Antibody variants against a bacterial DUF86 domain-containing protein

A mostly helical surface that mixes hydrophobic side chains with acids and lysines poses a chemical problem: a binder has to cover the greasy parts while leaving each charge either water or a suitable partner. Here that surface belongs to a bacterial DUF86 domain-containing protein, and the binder is an antibody Fv. All structures and changes in binding described here come from computation, and none has been measured.

The target sequence: MSKHRDEKHYLSDILESIEAIEIYLEKISYEEFINDRKTYSATIRELEVIGEAVSKISDEIKAKYQDVLWQPIKDFRNKIVHEYFGIDYKMVWDIVKNELPILNSQISNIINDIV

The starting design: VH: EVQLVESGGGLVQPGGSLRLSCAASGFTFSRSKMNWVRQAPGKGLEWVGEIESESYEYTTHYAESVKGRFTISRDDSKNSLYLQMNSLKTEDTAVYYCARFGFFFFVKSDSPMFQMPWGQGTTVTVSS VL: DIVMTQTPLSLSVTPGQPASISCKSSQSLLQPLGKTYLNWVLQKPGQSPQRLIYEASNRASGVPDRFSGSGSGTDFTLKISRVEAEDVGVYYCMQILDLPTFGQGTKLEIK

A model of the two together, with the target as the first chain:
Amino acid sequence: MSKHRDEKHYLSDILESIEAIEIYLEKISYEEFINDRKTYSATIRELEVIGEAVSKISDEIKAKYQDVLWQPIKDFRNKIVHEYFGIDYKMVWDIVKNELPILNSQISNIINDIV
Amino acid sequence: EVQLVESGGGLVQPGGSLRLSCAASGFTFSRSKMNWVRQAPGKGLEWVGEIESESYEYTTHYAESVKGRFTISRDDSKNSLYLQMNSLKTEDTAVYYCARFGFFFFVKSDSPMFQMPWGQGTTVTVSS
Amino acid sequence: DIVMTQTPLSLSVTPGQPASISCKSSQSLLQPLGKTYLNWVLQKPGQSPQRLIYEASNRASGVPDRFSGSGSGTDFTLKISRVEAEDVGVYYCMQILDLPTFGQGTKLEIK
């Protein structure tokens, strides 16, 4: 299998997780989010899947598309979950509402470029 | 270029009303929490209030000194921020700035969204 | 509200000499995950405020390396290693952990 076929798989996993989060949070306010353990746990799980997929993308792709902040995305979980302080719900919400739409566009462009 | 431009300042009598506008360009206004800050003549900076983005349902917060008299609103389709000032007092005399203080977690330092823009200010004078 | 206290409120400096400004917050500005919500801004005469330092210690784009920020928790310092004429203005610390608040300002003048 070509490297580009493998890369498209991981890139597609990122887009699928972003779409799942959009579905989870449809018509949900911030106050509802922090009070709904099922929903925020599922959202955090999807952020972990995104980080895992980023870890498998080649350095060649990452060097070519430096507009994407690959390392911070890879480390989502380490930034939003802390052993002593629990979950940073505001950071999760800000990432999902403000950062993931940008990432979605960036990843879609990469998929289209690596035919 | 990132730019904020205030307008609507002027002379008004105590008890009067005035509406300030702030036109934004060069960054994603609709995703930004926006602030009003004022500076009385010869004094320091005083935060007036904020309005959240749509993701926080446009929630507003105000300094105690203006609560109940000032209302912040925004129109994301026009990239515009507003400050409605009612029941004005002489102590409301100041230069009023709009500003964006927040940041986005995944933004490079050379991005427009990383900047902390302030407008040039618009002067409000409350005097008999 | 988080109270920000600056010292000194006025500073008169011979060109080429160092300057130091202290800022103390009434509560810790450290977010549990390592971010410190402390900024330094400069308002030059006749101008709007402009950010110098973000997250306590990082210089904003275009800020000379003679400016440095330090501190954590509740105690913060802005240092200018070599004051120049263009550094004249009022320096404010500000916090954005909660509803934004500013220090009183420190006016820097040249002797």
């Amino acid at each position: 299998m070509s490297k580009h076929r493998d890369e498209k798989h991981y890139l597609s996993d990122i887009l699928e997780s972003i779409e799942a989060i959009e579905i989870y949070l449809e018509k949900i306010s911030y106050e509802e989010f922090i009070n709904d353990r099922k929903t925020y746990s599922a959202t955090i799980r999807e952020l972990e899947v995104i980080g895992e997929a980023v870890s498998k993308i080649s350095d060649e792709i990452k060097a070519k598309y430096q507009d994407v902040l690959w390392q911070p995305i890879k480390d989502f979980r380490n930034k939003i979950v802390h052993e002593y302080f629990g979950i940073d719900y505001k950071m999760v919400w800000d990432i999902v509402k403000n950062e993931l739409p940008i990432l979605n566009s960036q990843i879609s462009n990469i998929i289209n470029d690596i035919v | 270029e990132v730019q904020l431009v205030e307008s609507g300042g002027g002379l008004v009598q105590p008890g009067g009303s005035l509406r300030l506008s702030c036109a934004a360009s060069g960054f994603t206004f609709s995703r930004s929490k926006m602030n009003w800050v004022r500076q009385a003549p010869g004094k320091g900076l005083e935060w007036v209030g904020e309005i959240e983005s749509e993701s926080y349902e446009y929630t507003t917060h105000y300094a105690e000194s203006v609560k109940g008299r000032f209302t912040i609103s925004r129109d994301d389709s026009k990239n515009s921020l507003y400050l409605q000032m009612n029941s004005l007092k002489t102590e409301d005399t100041a230069v009023y700035y709009c500003a964006r203080f927040g940041f986005f977690f995944f933004v490079k330092s050379d991005s427009p969204m990383f900047q902390m823009p302030w407008g040039q200010g618009t002067t409000v004078t409350v005097s008999s | 509200d988080i109270v920000m206290t600056q010292t000194p409120l006025s500073l008169s400096v011979t060109p080429g000499q160092p300057a130091s400004i202290s800022c103390k917050s009434s509560q810790s500005l450290l977010q549990p995950l390592g971010k410190t919500y402390l900024n330094w801004v400069l308002q030059k005469p006749g101008q709007s405020p402009q950010r110098l330092i973000y997250e306590a210690s990082n210089r904003a784009s275009g800020v000379p390396d003679r400016f440095s920020g330090s501190g954590s928790g509740t105690d913060f310092t802005l240092k200018i290693s070599r004051v120049e004429a263009e550094d004249v203005g009022v320096y404010y610390c500000m916090q954005i952990l909660d509803l934004p608040t500013f220090g009183q300002g420190t006016k820097l003048e040249i002797k």

Residues are numbered sequentially along each chain, and binder residues are marked heavy or light. Each candidate is made from the running best, initially the starting design, and compared with it.

Q: What happens with heavy Phe106 to Lys and heavy Lys108 to Ser?

A: The pair is predicted to destabilize the complex. In CDR-H3, heavy Phe106 rests against target Pro72, Ile73, Phe76, Ile95 and Glu99, while heavy Lys108 touches target Asp67 and Leu69 and hydrogen-bonds to the Gln66 backbone. The candidate cannot be placed reliably. A charge probably suits that largely hydrophobic patch poorly, although either mutation could be responsible.

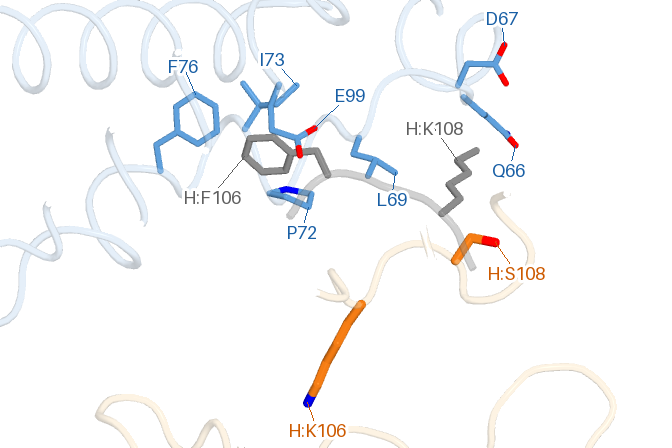
Heavy Phe106 to Lys and Lys108 to Ser overlaid on the earlier pose near target Leu69, Ile73 and Phe76, with old side chains gray, new ones orange and target residues blue. Each close-up shows one of several predicted models, with close polar atoms joined by dashes; some don't hold up in repeat predictions, and the text doesn't count them.

Q: How do heavy Tyr56 to Leu and heavy Phe105 to Leu fare?

A: This candidate underperforms in silico. Heavy Tyr56, in CDR-H2, lies against target Tyr30, Lys90, Trp93 and Asp94, hydrogen-bonding to the lysine and aspartate. Heavy Phe105, in CDR-H3, touches target Met91 and bonds through its backbone to Glu99. Leucine offers neither a flat ring nor a hydroxyl, which may explain the loss, but the new arrangement is uncertain.

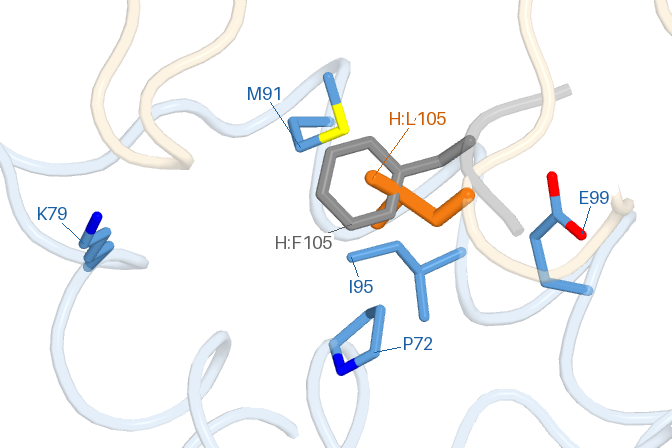
Heavy Phe105 to Leu beside target Met91, Ile95 and Glu99.

Q: What about heavy Val107 to Arg with heavy Lys108 to Leu?

A: These CDR-H3 mutations are predicted to be damaging. The valine only grazes target Leu69 and Glu99. Arginine adds length and charge there, and leucine lacks the amine that lysine can offer the target Gln66 backbone. No dependable structure shows which matters more.

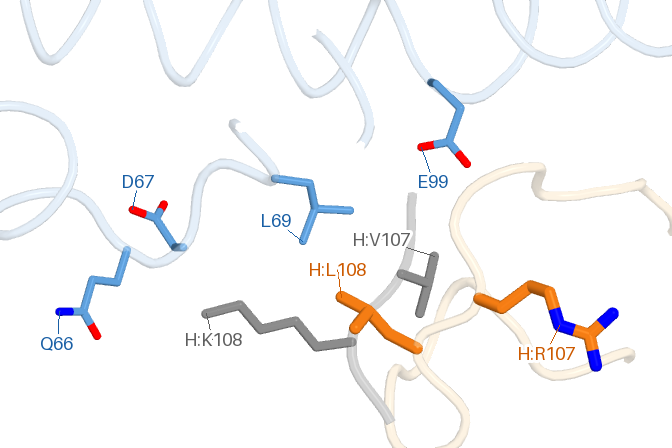
Heavy Val107 to Arg and Lys108 to Leu with target Gln66, Asp67, Leu69 and Glu99.

Q: What follows from heavy Arg31 to Ser and heavy Val107 to Phe?

A: They are predicted to be tolerated, with about the same result, so the starting design remains the running best. In CDR-H1, heavy position 31 trades a hydrogen bond to the target Asn98 backbone for contact with Pro101 and Ile102, and heavy Phe107 also reaches target Ile102. Losses may offset this: heavy Lys108 gives up its bond to target Gln66, and light Leu33 leaves target Asp88 and Met91.

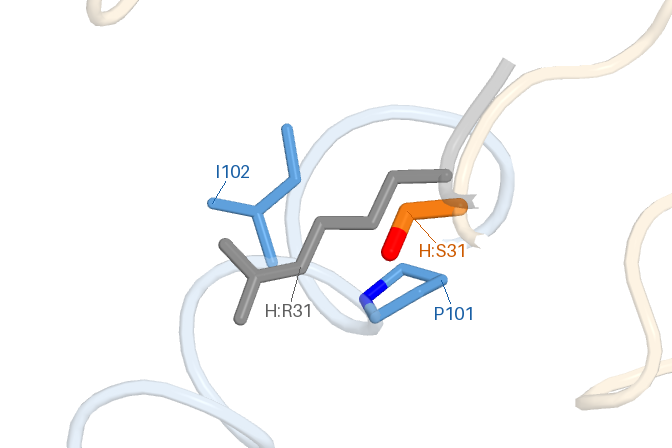
Heavy Arg31 to Ser near target Pro101 and Ile102, with the old binder overlaid on the new pose.

Q: What does heavy Phe104 to Ser do on its own?

A: It is predicted to stabilize the complex greatly, and this candidate becomes the running best. The CDR-H3 phenylalanine lies against target Asn98 and Glu99, whereas serine makes only light contact with Glu99. The binder shifts: heavy Val107 gains a backbone hydrogen bond to target Glu99 and contact with Ile102, and heavy Phe114 meets target Glu99. Some contacts disappear, including that of light Leu33 with target Ile80. The likely reading is that the bulky ring keeps the surrounding loop from settling.

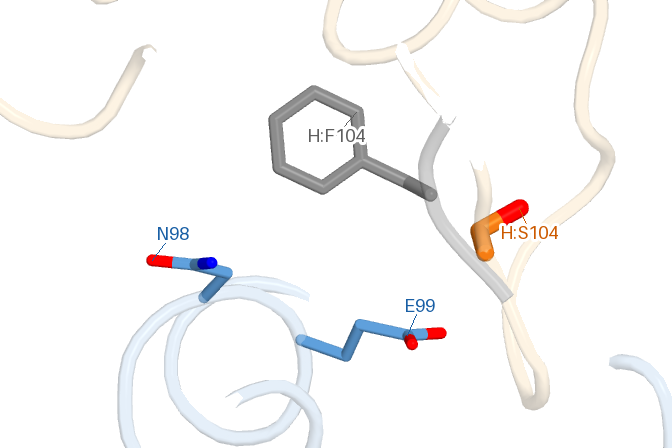
Heavy Phe104 to Ser beside target Asn98 and Glu99.

Q: How does heavy Phe106 to Ile combine with light Gln31 to Tyr?

A: The candidate outperforms in silico, and both mutations carry forward. Heavy Ile106 keeps target Pro72, Ile73 and Ile95 covered and retains a backbone bond to Glu99, though it loses Phe76 in this model. In CDR-L1, the glutamine scarcely reaches target Asp88 and Met91, while tyrosine hydrogen-bonds to the first and rests on the second. Heavy Lys108 also gains a salt bridge to target Asp67. The tyrosine's reach plausibly helps, but neither mutation is tested alone.

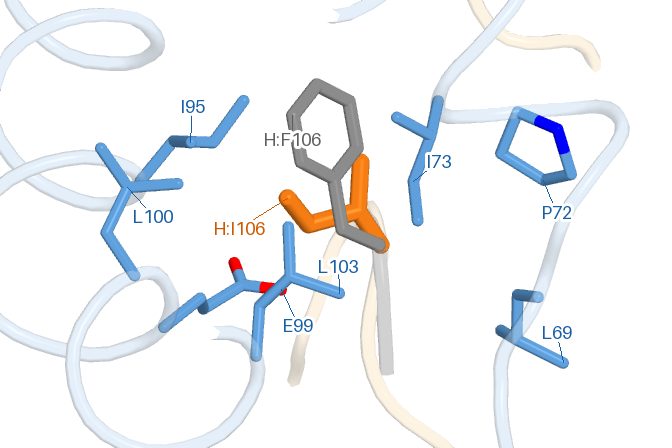
Heavy Phe106 to Ile among target Pro72, Ile73, Ile95 and Glu99.

Q: What is the effect of heavy Lys108 to Pro?

A: It is predicted to destabilize the complex and is set aside. Proline still touches target Leu69 but loses the contact and salt bridge with Asp67. Heavy Ile106 also parts from target Pro72, suggesting that proline's constrained backbone disturbs the loop.

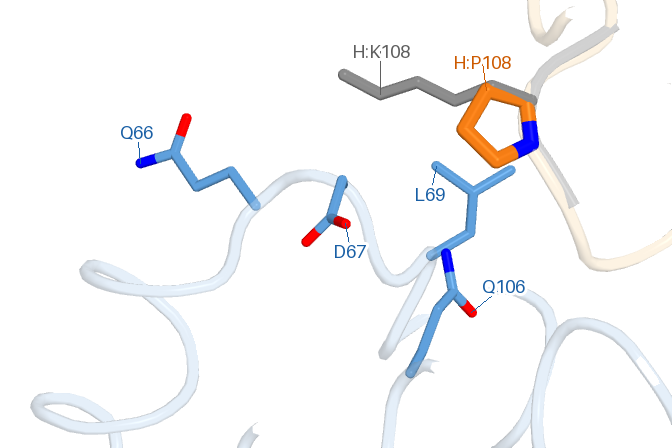
Heavy Lys108 to Pro near target Gln66, Asp67 and Leu69.

Q: And heavy Glu52 to Ala with heavy Phe105 to Leu?

A: This pair underperforms in silico by a wide margin. Heavy position 52, in CDR-H2, has no lasting target contact before or after. Heavy Leu105 keeps target Met91, Ile95 and the backbone bond to Glu99, but no longer packs against that glutamate, and heavy Tyr56 loses its packing with target Lys90. These modest changes do not explain so large a drop.

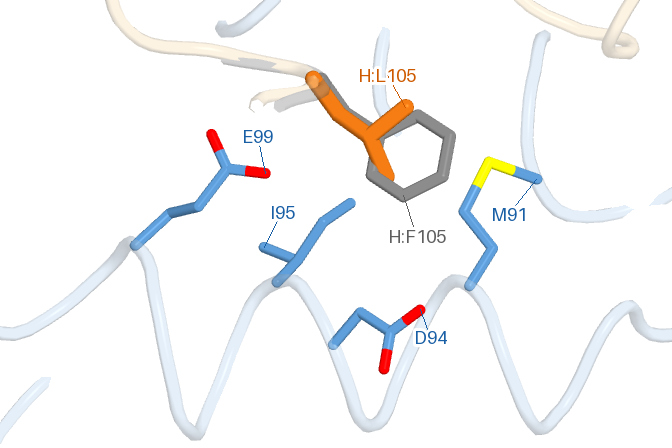
Heavy Phe105 to Leu with target Met91, Asp94, Ile95 and Glu99.

Q: What does heavy Ser104 to Asp do?

A: It is predicted to be severely damaging. The serine sits next to target Glu99, so aspartate would probably bring two negative charges together. This remains an inference, since the candidate has no trustworthy pose.

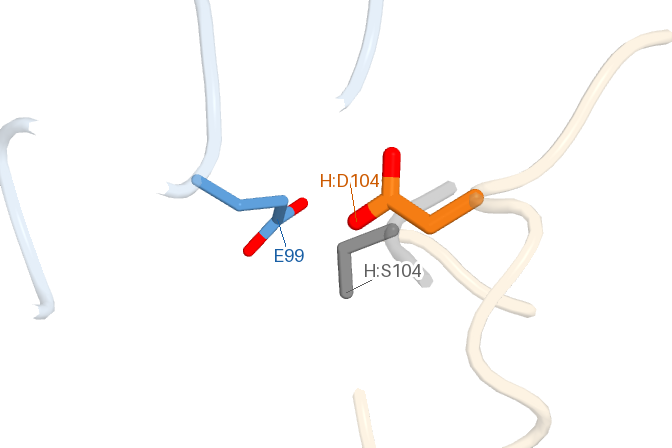
Heavy Ser104 to Asp beside target Glu99.

Q: How do heavy Ser104 to Gly and heavy Met113 to Glu fare?

A: Together they are predicted to be advantageous, and both join the running best. Glycine has less contact with target Glu99 than serine does, and heavy Glu113, also in CDR-H3, touches target Ile102 as methionine does. The contacts offer no clear explanation, though glycine fits the idea that heavy position 104 needs a small, uncharged residue.

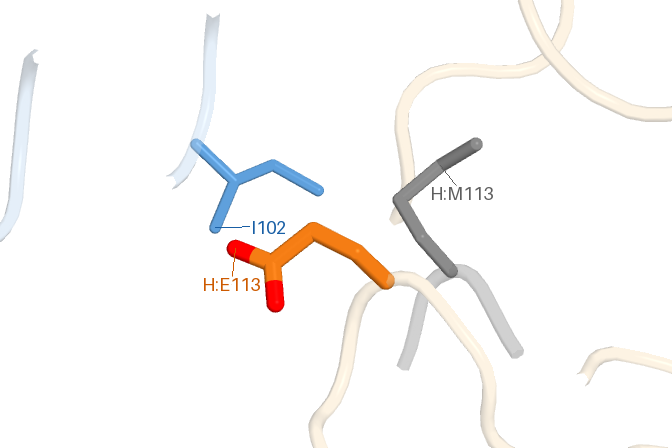
Heavy Met113 to Glu beside target Ile102.

Q: What comes of heavy Gly104 to Arg with heavy Phe114 to Leu?

A: The candidate underperforms in silico. Arginine does reach target Glu99, and heavy Arg31 and Ser55 gain hydrogen bonds to target Lys97 and Asn98. However, the CDR-H3 phenylalanine covers target Asn98, Glu99 and Ile102, and leucine holds none of them. Heavy Glu113, light Tyr31 and light Leu33 also lose packing. The missing ring, the bulky arginine or both could be the cause.

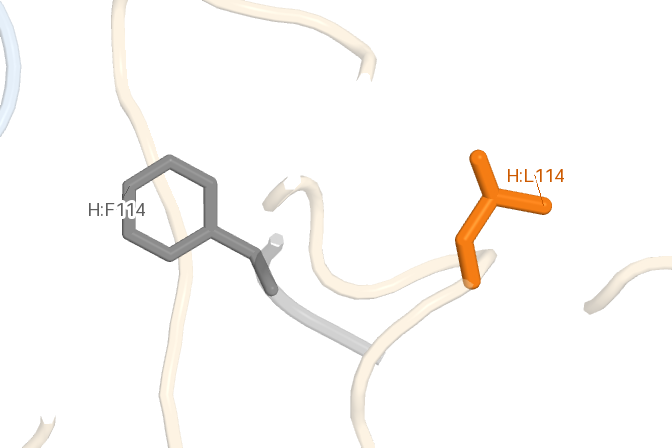
Heavy Phe114 to Leu, with the old binder overlaid on the new pose.

Q: What about heavy Tyr56 to Pro and heavy Phe105 to Val?

A: They are predicted to destabilize the complex sharply. Proline keeps none of the tyrosine's contacts with target Tyr30, Lys90, Trp93 and Asp94, and neighboring heavy Ser55 loses its backbone bond to target Trp93 and its contact with Lys97. Heavy Val105 retains target Ile95 and the bond to Glu99 but falls short of Met91. The release of CDR-H2 may matter most, although the two effects are not separated.

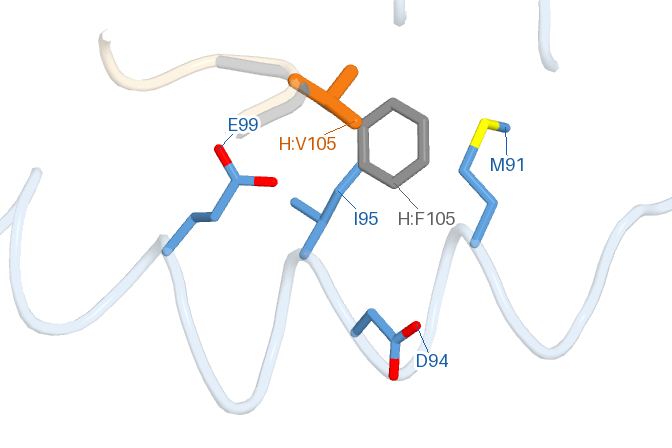
Heavy Phe105 to Val near target Met91, Ile95 and Glu99.

Q: What happens with heavy Tyr56 to Lys and heavy Gly104 to Asp?

A: The combination is predicted to be very damaging. It yields no reliable structure, but the earlier one suggests two problems. Lysine replaces a well-seated ring with a positive charge near target Lys90, and aspartate again sits beside target Glu99.

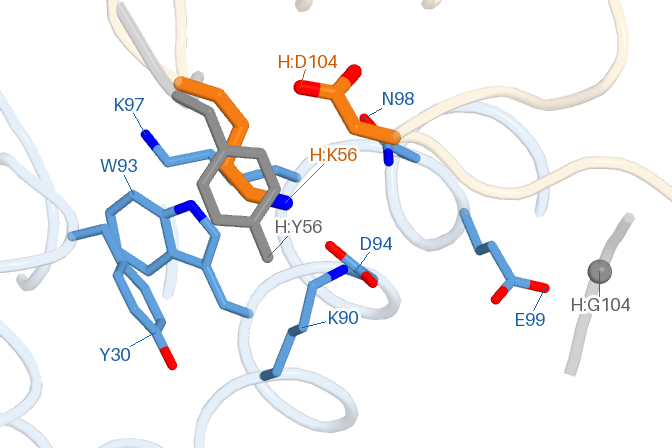
Heavy Tyr56 to Lys and Gly104 to Asp overlaid on the earlier pose near target Lys90, Trp93, Asp94 and Glu99.

Q: How does heavy Ser55 to Asn combine with light Tyr31 to Phe?

A: The candidate underperforms badly in silico and is not kept. Heavy Ser55 lies close to target Trp93 and Lys97, where the larger asparagine may not fit. Light Phe31 lacks the hydroxyl for bonding to target Asp88. With the pose unresolved, both explanations are tentative.

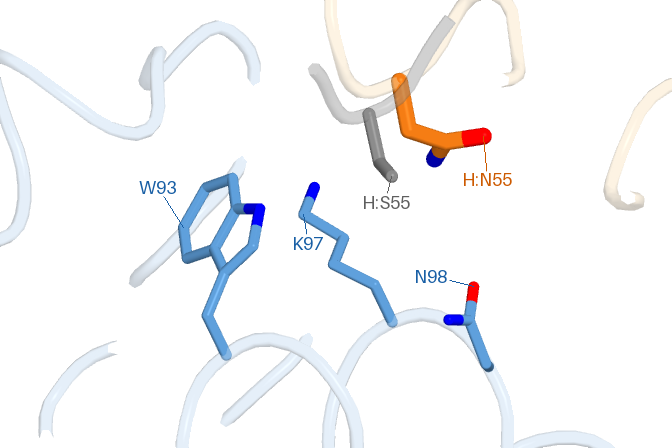
Heavy Ser55 to Asn overlaid on the earlier pose beside target Trp93, Lys97 and Asn98.

The best design overall differs from the start by heavy Phe104 to Gly, heavy Phe106 to Ile, heavy Met113 to Glu and light Gln31 to Tyr. It far outperforms the start in silico, and its interface is modelled with confidence.

Its sequence: VH: EVQLVESGGGLVQPGGSLRLSCAASGFTFSRSKMNWVRQAPGKGLEWVGEIESESYEYTTHYAESVKGRFTISRDDSKNSLYLQMNSLKTEDTAVYYCARFGFGFIVKSDSPEFQMPWGQGTTVTVSS VL: DIVMTQTPLSLSVTPGQPASISCKSSQSLLYPLGKTYLNWVLQKPGQSPQRLIYEASNRASGVPDRFSGSGSGTDFTLKISRVEAEDVGVYYCMQILDLPTFGQGTKLEIK

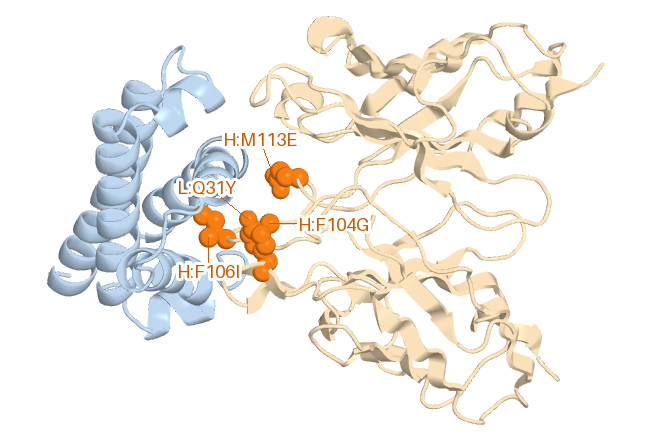
The whole final complex, with the target pale blue, the binder pale orange and side chains that differ from the start as orange spheres.

The predictions favor a binder whose backbone at heavy positions 105 to 107 hydrogen-bonds to target Glu99, with glycine or serine at heavy 104 apparently making room. Hydrophobic side chains surround this anchor: heavy Phe105 on target Met91 and Ile95, heavy Ile106 on the patch around target Pro72, Ile73 and Phe76, and heavy Val107 and Phe114 on target Ile102. Heavy Lys108 lies along target Leu69.

They also favor tyrosines that both pack and bond to an acid, heavy Tyr56 at target Asp94 and light Tyr31 at target Asp88, along with a small heavy Ser55 beside target Trp93. They argue most directly against a large ring or an acid at heavy 104 and proline at heavy 108. Paired mutations suggest also avoiding lysine at heavy 56 or 106, and keeping the rings at heavy 56, 105 and 114.